Side-chain choices in a minibinder against a sigma-70 factor

An arginine projects from one helix of the target, a long, positively charged side chain in a neighbourhood rich in leucines. The target is a DNA-directed RNA polymerase sigma-70 factor from Gammaproteobacteria, possibly a single domain of it, and its partner is a minibinder of 79 residues.

The target sequence is: MKETMQIEKLLCEYAPLMARIAATFEANKSLQDELIQEISLAVWRAFEGAPKEGGSGFRGEASVKTFVAKVAHNKAVDHVIKEQRRQEFTHEGEFDSSHTTSASSSRDATLQENAMDLMTGLRQLEIKHRQVLALLLEGFSQLEIASMLGIKESAVAKRVSRARQQLTQIMGQQP

The binder starts as: MTNEERAKLIFNIAKARMPPDPIDESDFRIFGEVAADFFRENPLSQEERGEIMVLLLDNLIELAKAKRKGKFGKYKFKD

This is the structural model for those sequences.
């Protein structure tokens, strides 16, 4: 159908945005791919499955980019929470494995540790601080972020201030 | 050099390598590479690196806004 072709084009256009958000919230490439698929499905459902007479999620956003970012962000946060709970269930049995892994083959990739890897720094932040910085780096205003997260702009400003503090300390500590 | 001058230098080198398209992971990698090369060649204290990274993060945020508004080429480093 014609609308199906347009949603596929939209998903292709915003795939880089969805991938960036997924990478901010998940370091594992296989889980990133799963998250990207979940985001894509959620965007598809919001475009196709909701009543179209001014669907609240889509019409409530300033642009398609804002809407896609909101959906991707919500799915990424849900993913982190779900993975956190899953690890808690398996932690006592599996986490004690390997204190020394044979990492010689990956040494060259990790020897780029002098690079200030912003994504790695972002992943060290609390979810609420990571959320606002990730969206700022996508170019959204604090007002847009407040609308996307359902919180006051003053709360966004406080999170931004604390997130910037934490991130610059984290990145300044890396050799 | 001051830390502001160092941050401006790193920012300008990184920006020159970036496309005008909205910010993405390759832009983050470019910043990381340029900063790492600078710190490797110019050993600085942890405190000095932190000050430089504050300026770089603030300018990267504003650059991302500028890219989204189609004003990438007009953006100038701000200390």
């Amino acid at each position: 159908m014609k609308e199906t072709m347009q949603i596929e084009k939209l998903l292709c256009e915003y795939a880089p945005l969805m991938a960036r958000i997924a990478a901010t919230f998940e370091a594992n490439k296989s889980l990133q791919d799963e998250l990207i698929q979940e985001i894509s499905l959620a965007v598809w459902r919001a475009f196709e499955g909701a009543p179209k007479e001014g669907g609240s999620g889509f019409r409530g956003e300033a642009s398609v980019k804002t809407f896609v970012a909101k959906v991707a962000h919500n799915k990424a946060v849900d993913h982190v929470i779900k993975e956190q709970r899953r690890q808690e269930f398996t932690h006592e049995g599996e986490f004690d494995s390997s204190h020394t892994t044979s990492a010689s083959s990956s040494r060259d990739a990790t020897l780029q540790e002098n690079a200030m890897d912003l994504m790695t720094g972002l992943r060290q932040l609390e979810i609420k601080h990571r959320q606002v910085l990730a969206l700022l780096l996508e170019g959204f205003s604090q007002l847009e972020i407040a609308s996307m997260l359902g919180i006051k702009e003053s709360a966004v400003a406080k999170r931004v201030s604390r997130a910037r503090q934490q991130l610059t300390q984290i990145m300044g500590q890396q050799p | 050099m001051t830390n502001e001058e160092r941050a401006k230098l790193i920012f300008n080198i990184a920006k020159a390598r970036m496309p005008p398209d909205p910010i993405d992971e390759s832009d983050f990698r470019i910043f990381g590479e340029v900063a790492a090369d600078f710190f490797r060649e110019n050993p600085l204290s942890q405190e000095e690196r932190g000050e430089i990274m504050v300026l770089l993060l603030d300018n990267l945020i504003e650059l991302a806004k500028a890219k989204r508004k189609g004003k990438f080429g007009k953006y100038k480093f701000k200390d």

Every structure and every effect on binding described here is computed rather than measured. Each mutant is compared with the parent sequence, meaning the best design up to that point.

What does Ala64Leu do in the binder's third helix? The predicted effect is neutral, and alanine stays. Both side chains rest against target Leu137. Elsewhere, binder Ile23 and Arg49 gain packing, while binder Phe28 leaves target Leu137 and binder Arg68 loses its hydrogen bond to the backbone of target Gly139. These gains and losses may cancel.

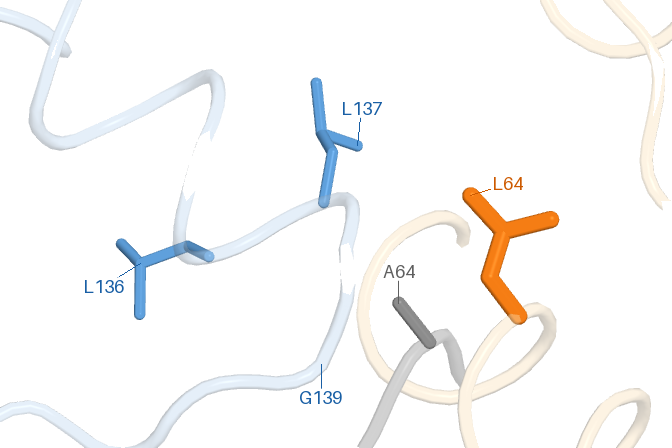
Ala64Leu near target Leu136, Leu137 and Gly139, with the old side chain in gray, the new one in orange and target residues in blue. Dashes in these pictures mark polar contacts in a single prediction; the text goes by what most predictions agree on, which may be fewer bonds.

How does Asp58Glu, in the same helix, fare? Its predicted effect is negative. The parent's aspartate forms a salt bridge with target Arg164, the arginine among the leucines. Glutamate carries the same charge one carbon farther out, but this mutant cannot be placed reliably on the target, so its contacts offer no explanation.

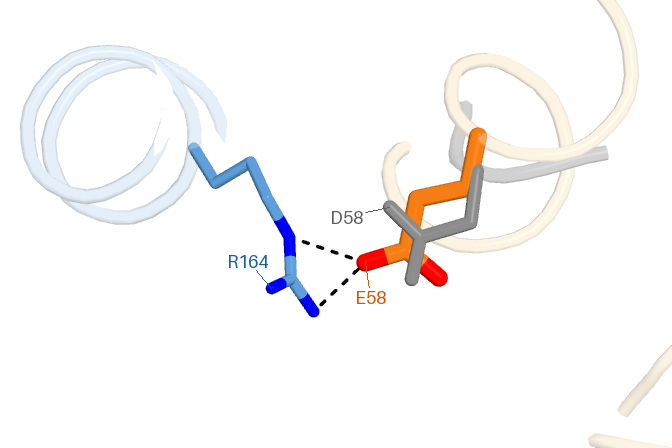
Asp58Glu beside target Arg164.

What follows from Gly32Gln in the binder's second helix? The predicted effect is positive, and the mutant becomes the parent sequence. Glycine only grazes target Ala115 and Met116, whereas glutamine lies against Asp117 in a target loop and forms a hydrogen bond with it. That polar contact probably helps, as may glutamine's greater preference for a helix.

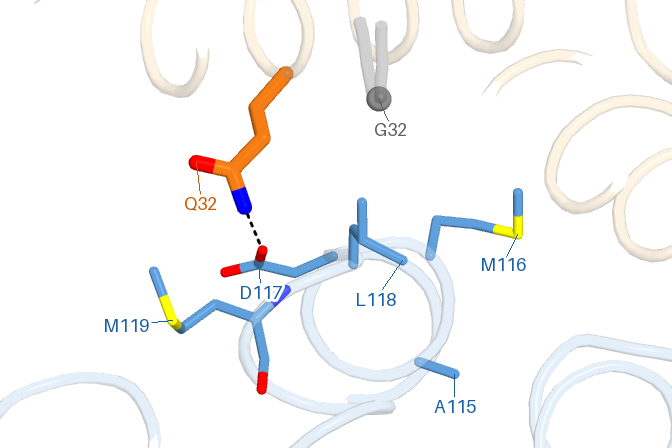
Gly32Gln alongside the target stretch from Ala115 to Met119.

Does Ile61Leu, an exchange of isomers in the third helix, matter? It does, with a negative predicted effect, so isoleucine remains. Either residue sits against target Leu136 and Leu137, and binder Asp24 even gains contact with target Arg20. The contacts do not explain the decline, though isoleucine's branching may fit these leucines more closely.

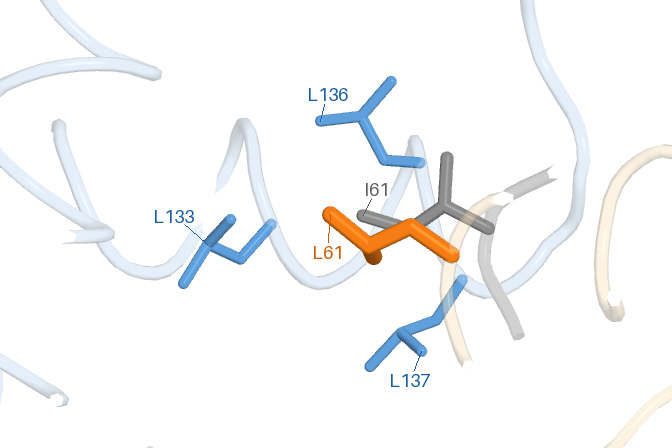
Ile61Leu with target Leu133, Leu136 and Leu137.

How does Asp58Glu behave now that the binder carries Gln32? Again the predicted effect is negative, and the substitution is dropped. Glutamate leans on target Arg164 without making aspartate's salt bridge. Binder Lys65 also loses target Gly139, while binder Gln46 reaches target Pro175. The extra carbon seems to place the charge less well in this parent.

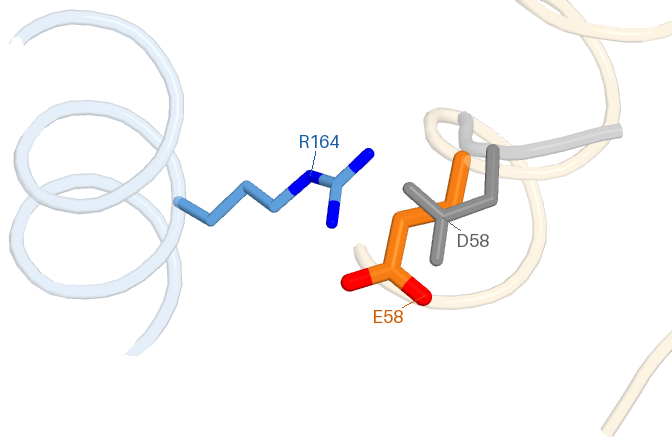
Asp58Glu in the Gln32 binder, next to target Arg164.

What about Glu25Leu, in the second helix? Here the predicted effect is positive, and Leu25 joins the parent sequence. Glutamate only brushes target Arg20, and leucine has no consistent target partner in this mutant, so direct contacts do not account for the gain. Removing a charge beside binder Asp24 might ease repulsion within the binder.

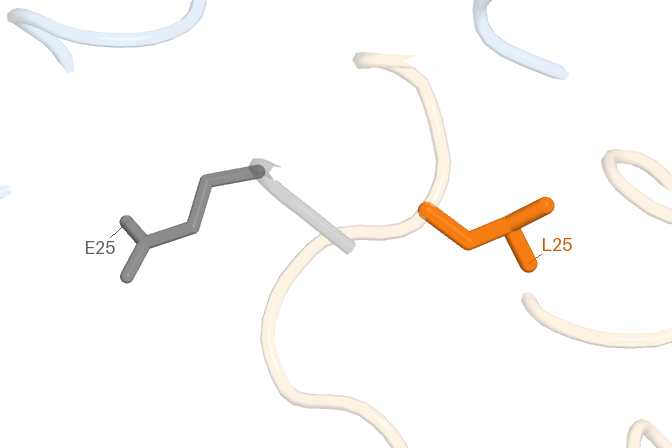
Glu25Leu, with the old binder laid onto the new pose and no target residue close enough to draw.

What happens when Asp58Phe puts an aromatic ring in the third helix? The predicted effect is positive, and phenylalanine is carried forward. The salt bridge disappears, but the ring still lies against target Arg164 and also reaches target Leu133 and Val160. Covering this nonpolar patch appears to be worth more than pairing charges, an interaction that has to compete with water.

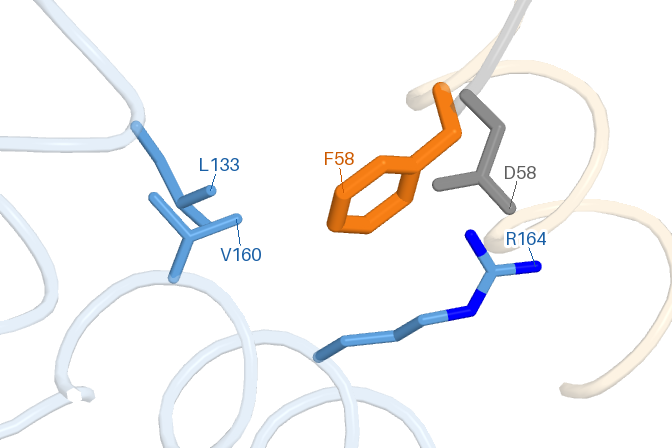
Asp58Phe among target Leu133, Val160 and Arg164.

And Leu60Tyr, a little farther along that helix? A strongly negative predicted effect leaves leucine in place. In this parent, leucine makes only light contact with target Leu137. Tyrosine presses against it, but the whole binder shifts. Binder Phe28, Val54 and Ile61 lose target Met119, Thr168 and Leu137, respectively, although binder Leu25 and Glu47 gain contacts. The larger side chain probably acts as a wedge.

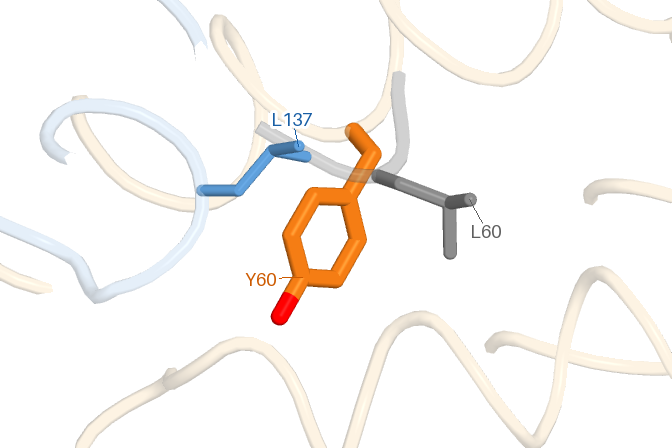
Leu60Tyr next to target Leu137.

How does the third helix take Met53Phe? The predicted effect is negative, and methionine is retained. Methionine touches target Leu118 and Met171. Phenylalanine keeps Met171 but trades Leu118 for target Ala115 and Met116, and binder Phe28 loses Leu118 as well. A flexible chain may follow this surface better than a rigid ring can.

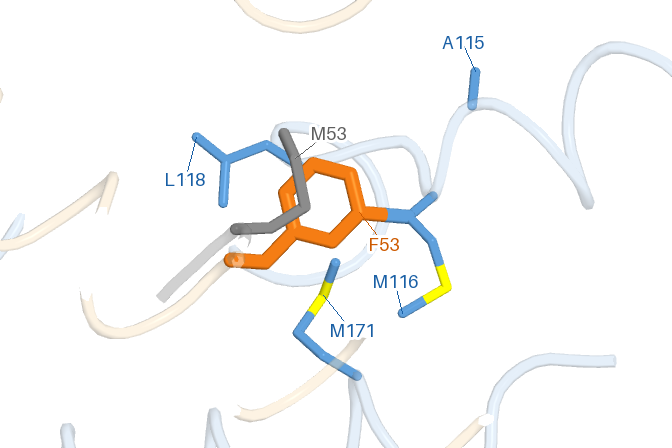
Met53Phe with target Ala115, Met116, Leu118 and Met171.

What if Phe58Glu returns an acid to position 58? This gives a negative predicted effect, so the parent sequence stands. Glutamate does form a salt bridge with target Arg164 this time, but the ring's contacts with target Leu133 and Val160 are gone. The charge pair apparently cannot repay the lost nonpolar packing.

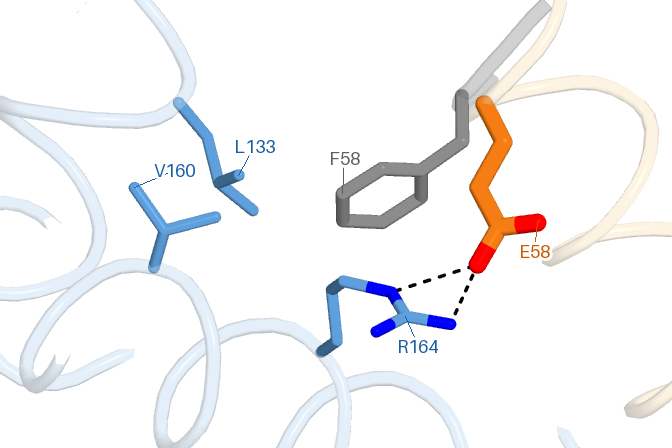
Phe58Glu facing target Leu133, Val160 and Arg164.

Where does Phe58Leu, with its smaller nonpolar side chain, rank? Its predicted effect is strongly negative, and phenylalanine stays. Leucine meets only target Arg164, missing Leu133 and Val160, and binder Phe28 parts from target Leu118. A likely reading is that leucine has neither the ring's reach nor an acid's charge, so being hydrophobic is not enough here.

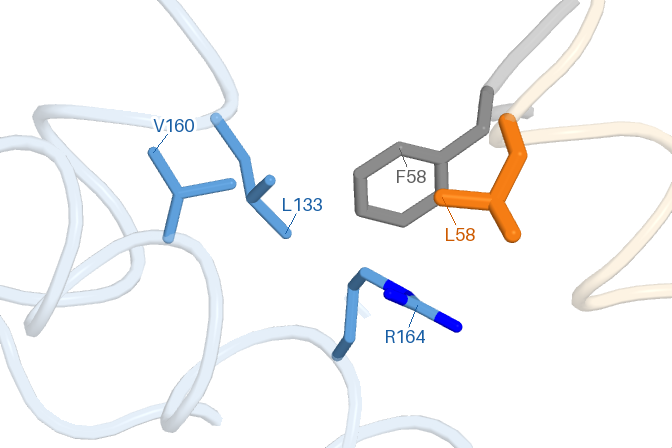
Phe58Leu with target Leu133, Val160 and Arg164.

What does the same exchange do in the second helix, as Phe31Leu? The predicted effect is positive, making this mutant the parent sequence. Phenylalanine has no lasting contact with the target, and leucine just skims target Leu118, which binder Phe28 no longer touches. These contacts explain little, though the smaller residue may settle more easily at the edge of the interface.

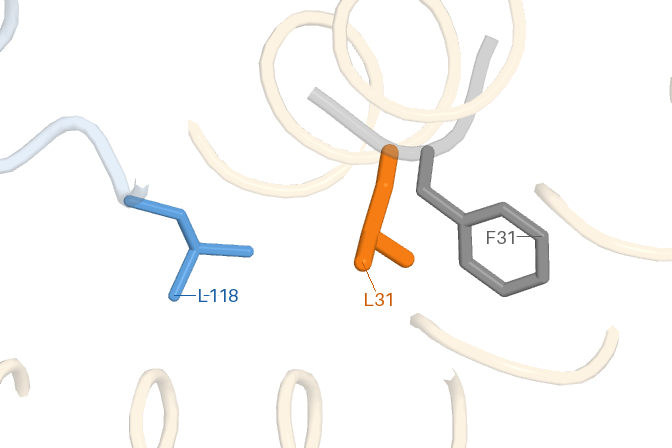
Phe31Leu near target Leu118.

What comes of adding a charge next door with Gln32Lys? The predicted effect is neutral, and glutamine is kept. In the current parent, glutamine lies against target Asp117 and Leu118 and forms a hydrogen bond with the Leu118 backbone. Lysine gives up Leu118 for a salt bridge with Asp117, while binder Gln46 picks up target Pro175. The two polar arrangements seem similar in value.

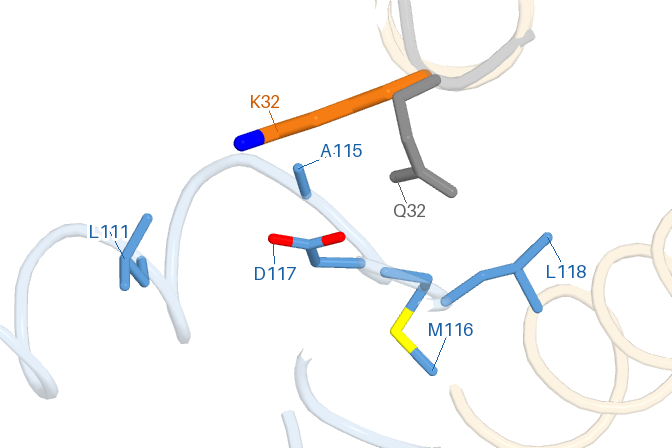
Gln32Lys near target Ala115, Met116, Asp117 and Leu118.

How does Ile23Asp play out in the loop before the binder's second helix? The predicted effect is negative, so isoleucine remains. The backbone of Ile23 forms a hydrogen bond with target Arg20, whereas aspartate pairs with target Lys65. Binder Asp24 also loses its salt bridge to Arg20, binder Leu25 leaves target Ala23, and binder Phe28 swaps target Leu137 for Leu118. The new attraction may draw the loop out of a better arrangement.

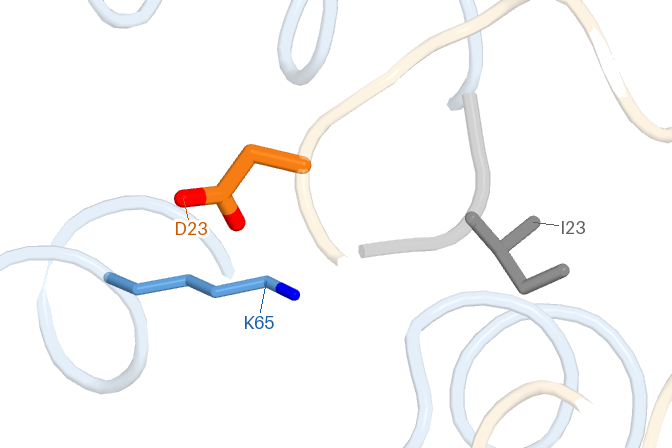
Ile23Asp and target Lys65, with the old binder laid onto the new pose.

Does shortening an acid in the third helix, through Glu47Asp, make a difference? The predicted effect is negligible, and the parent sequence is unchanged. Both acids make only glancing contact with target Gly172, which has no side chain to pair with, so their length probably matters little.

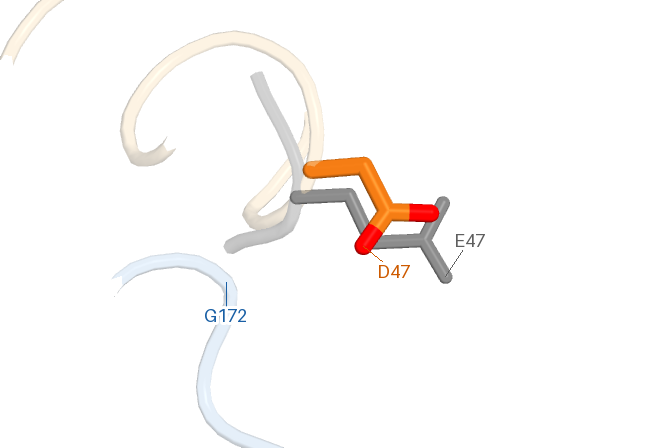
Glu47Asp beside target Gly172.

What does Leu57Met do in the middle of that helix? It has a neutral predicted effect and is not adopted. Leucine contacts target Leu118 and Leu137. Methionine keeps both and adds target Leu122 and Leu167, while binder Leu31 settles against Leu118. The cost of holding a more flexible side chain still may offset the wider contact.

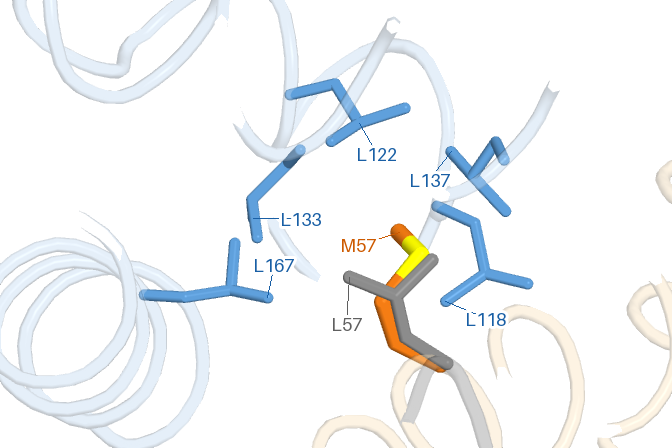
Leu57Met among target Leu118, Leu122, Leu133, Leu137 and Leu167.

How about Arg49Tyr, earlier in the third helix? The predicted effect is again neutral, and arginine stays. Arginine scarcely reaches target Met116, while tyrosine rests on target Ala115 and forms a hydrogen bond with the Met116 backbone. Binder Gln46 gains contact with target Gly172 and a hydrogen bond to the backbone of target Met171, but binder Val54 loses Met171. That lost packing may balance the additions.

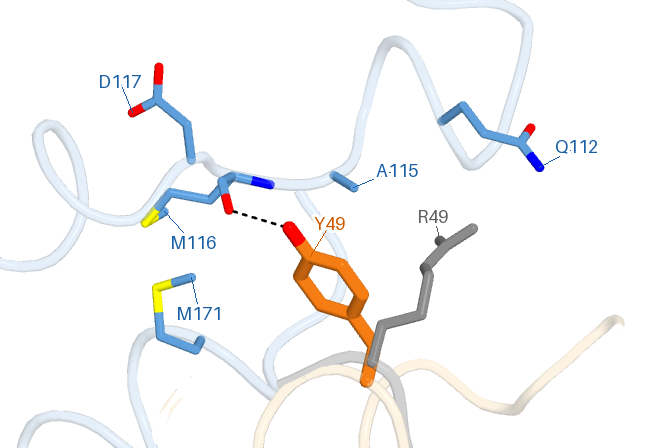
Arg49Tyr with target Gln112, Ala115, Met116, Asp117 and Met171.

What happens when Glu47His replaces the acid with an imidazole ring? No appreciable effect is predicted, and glutamate is retained. Histidine, like both acids, only brushes target Gly172, which suggests that this position contributes little to the interface.

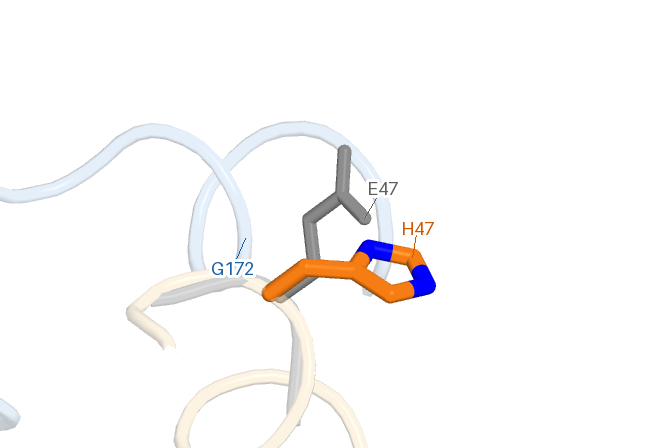
Glu47His beside target Gly172.

The best design overall carries Glu25Leu+Phe31Leu+Gly32Gln+Asp58Phe. Relative to the start, the predicted effect is strongly positive, and the interface is modelled with confidence.

Its sequence is: MTNEERAKLIFNIAKARMPPDPIDLSDFRILQEVAADFFRENPLSQEERGEIMVLLLFNLIELAKAKRKGKFGKYKFKD

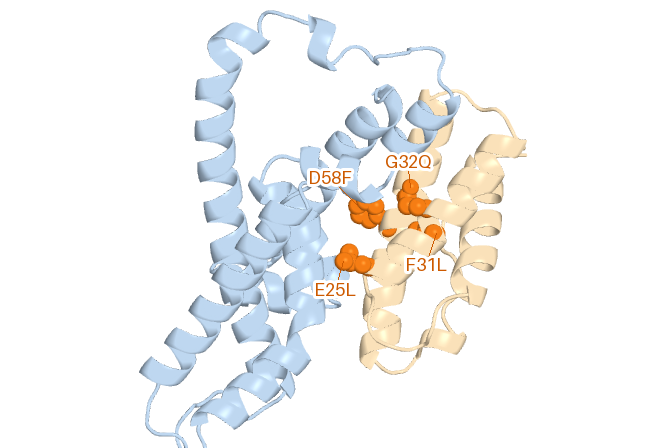
The whole final complex, with the target in pale blue, the binder in pale orange and side chains that differ from the start as orange spheres.

What, then, does this target want from a binder? The predictions favor a closely fitted nonpolar face, formed by binder Phe28, Met53, Val54, Leu57, Leu60, Ile61 and Ala64, over the target surface around Leu118, Leu137 and Met171. At binder position 58 they prefer an aromatic ring spanning target Leu133, Val160 and Arg164. At position 32 they favor a long polar side chain that reaches target Asp117, with glutamine and lysine about equal. Leucine is preferred at positions 25 and 31, for less certain reasons, although in the final complex binder Leu25 lies against target Arg20 and Ala23.

Polar contacts border this face. Binder Ile23 and Asp24 hold target Arg20, and binder Arg68, which is never varied, engages target Gly139 and Glu144. The predictions argue against leucine or an acid at binder position 58, tyrosine at 60, phenylalanine at 53, leucine at 61 and aspartate at 23, and they are indifferent to the substitutions tried at 47, 49, 57 and 64. On this surface they favor side chains whose shape and reach suit the site, and an added salt bridge or extra contact does not by itself improve predicted binding.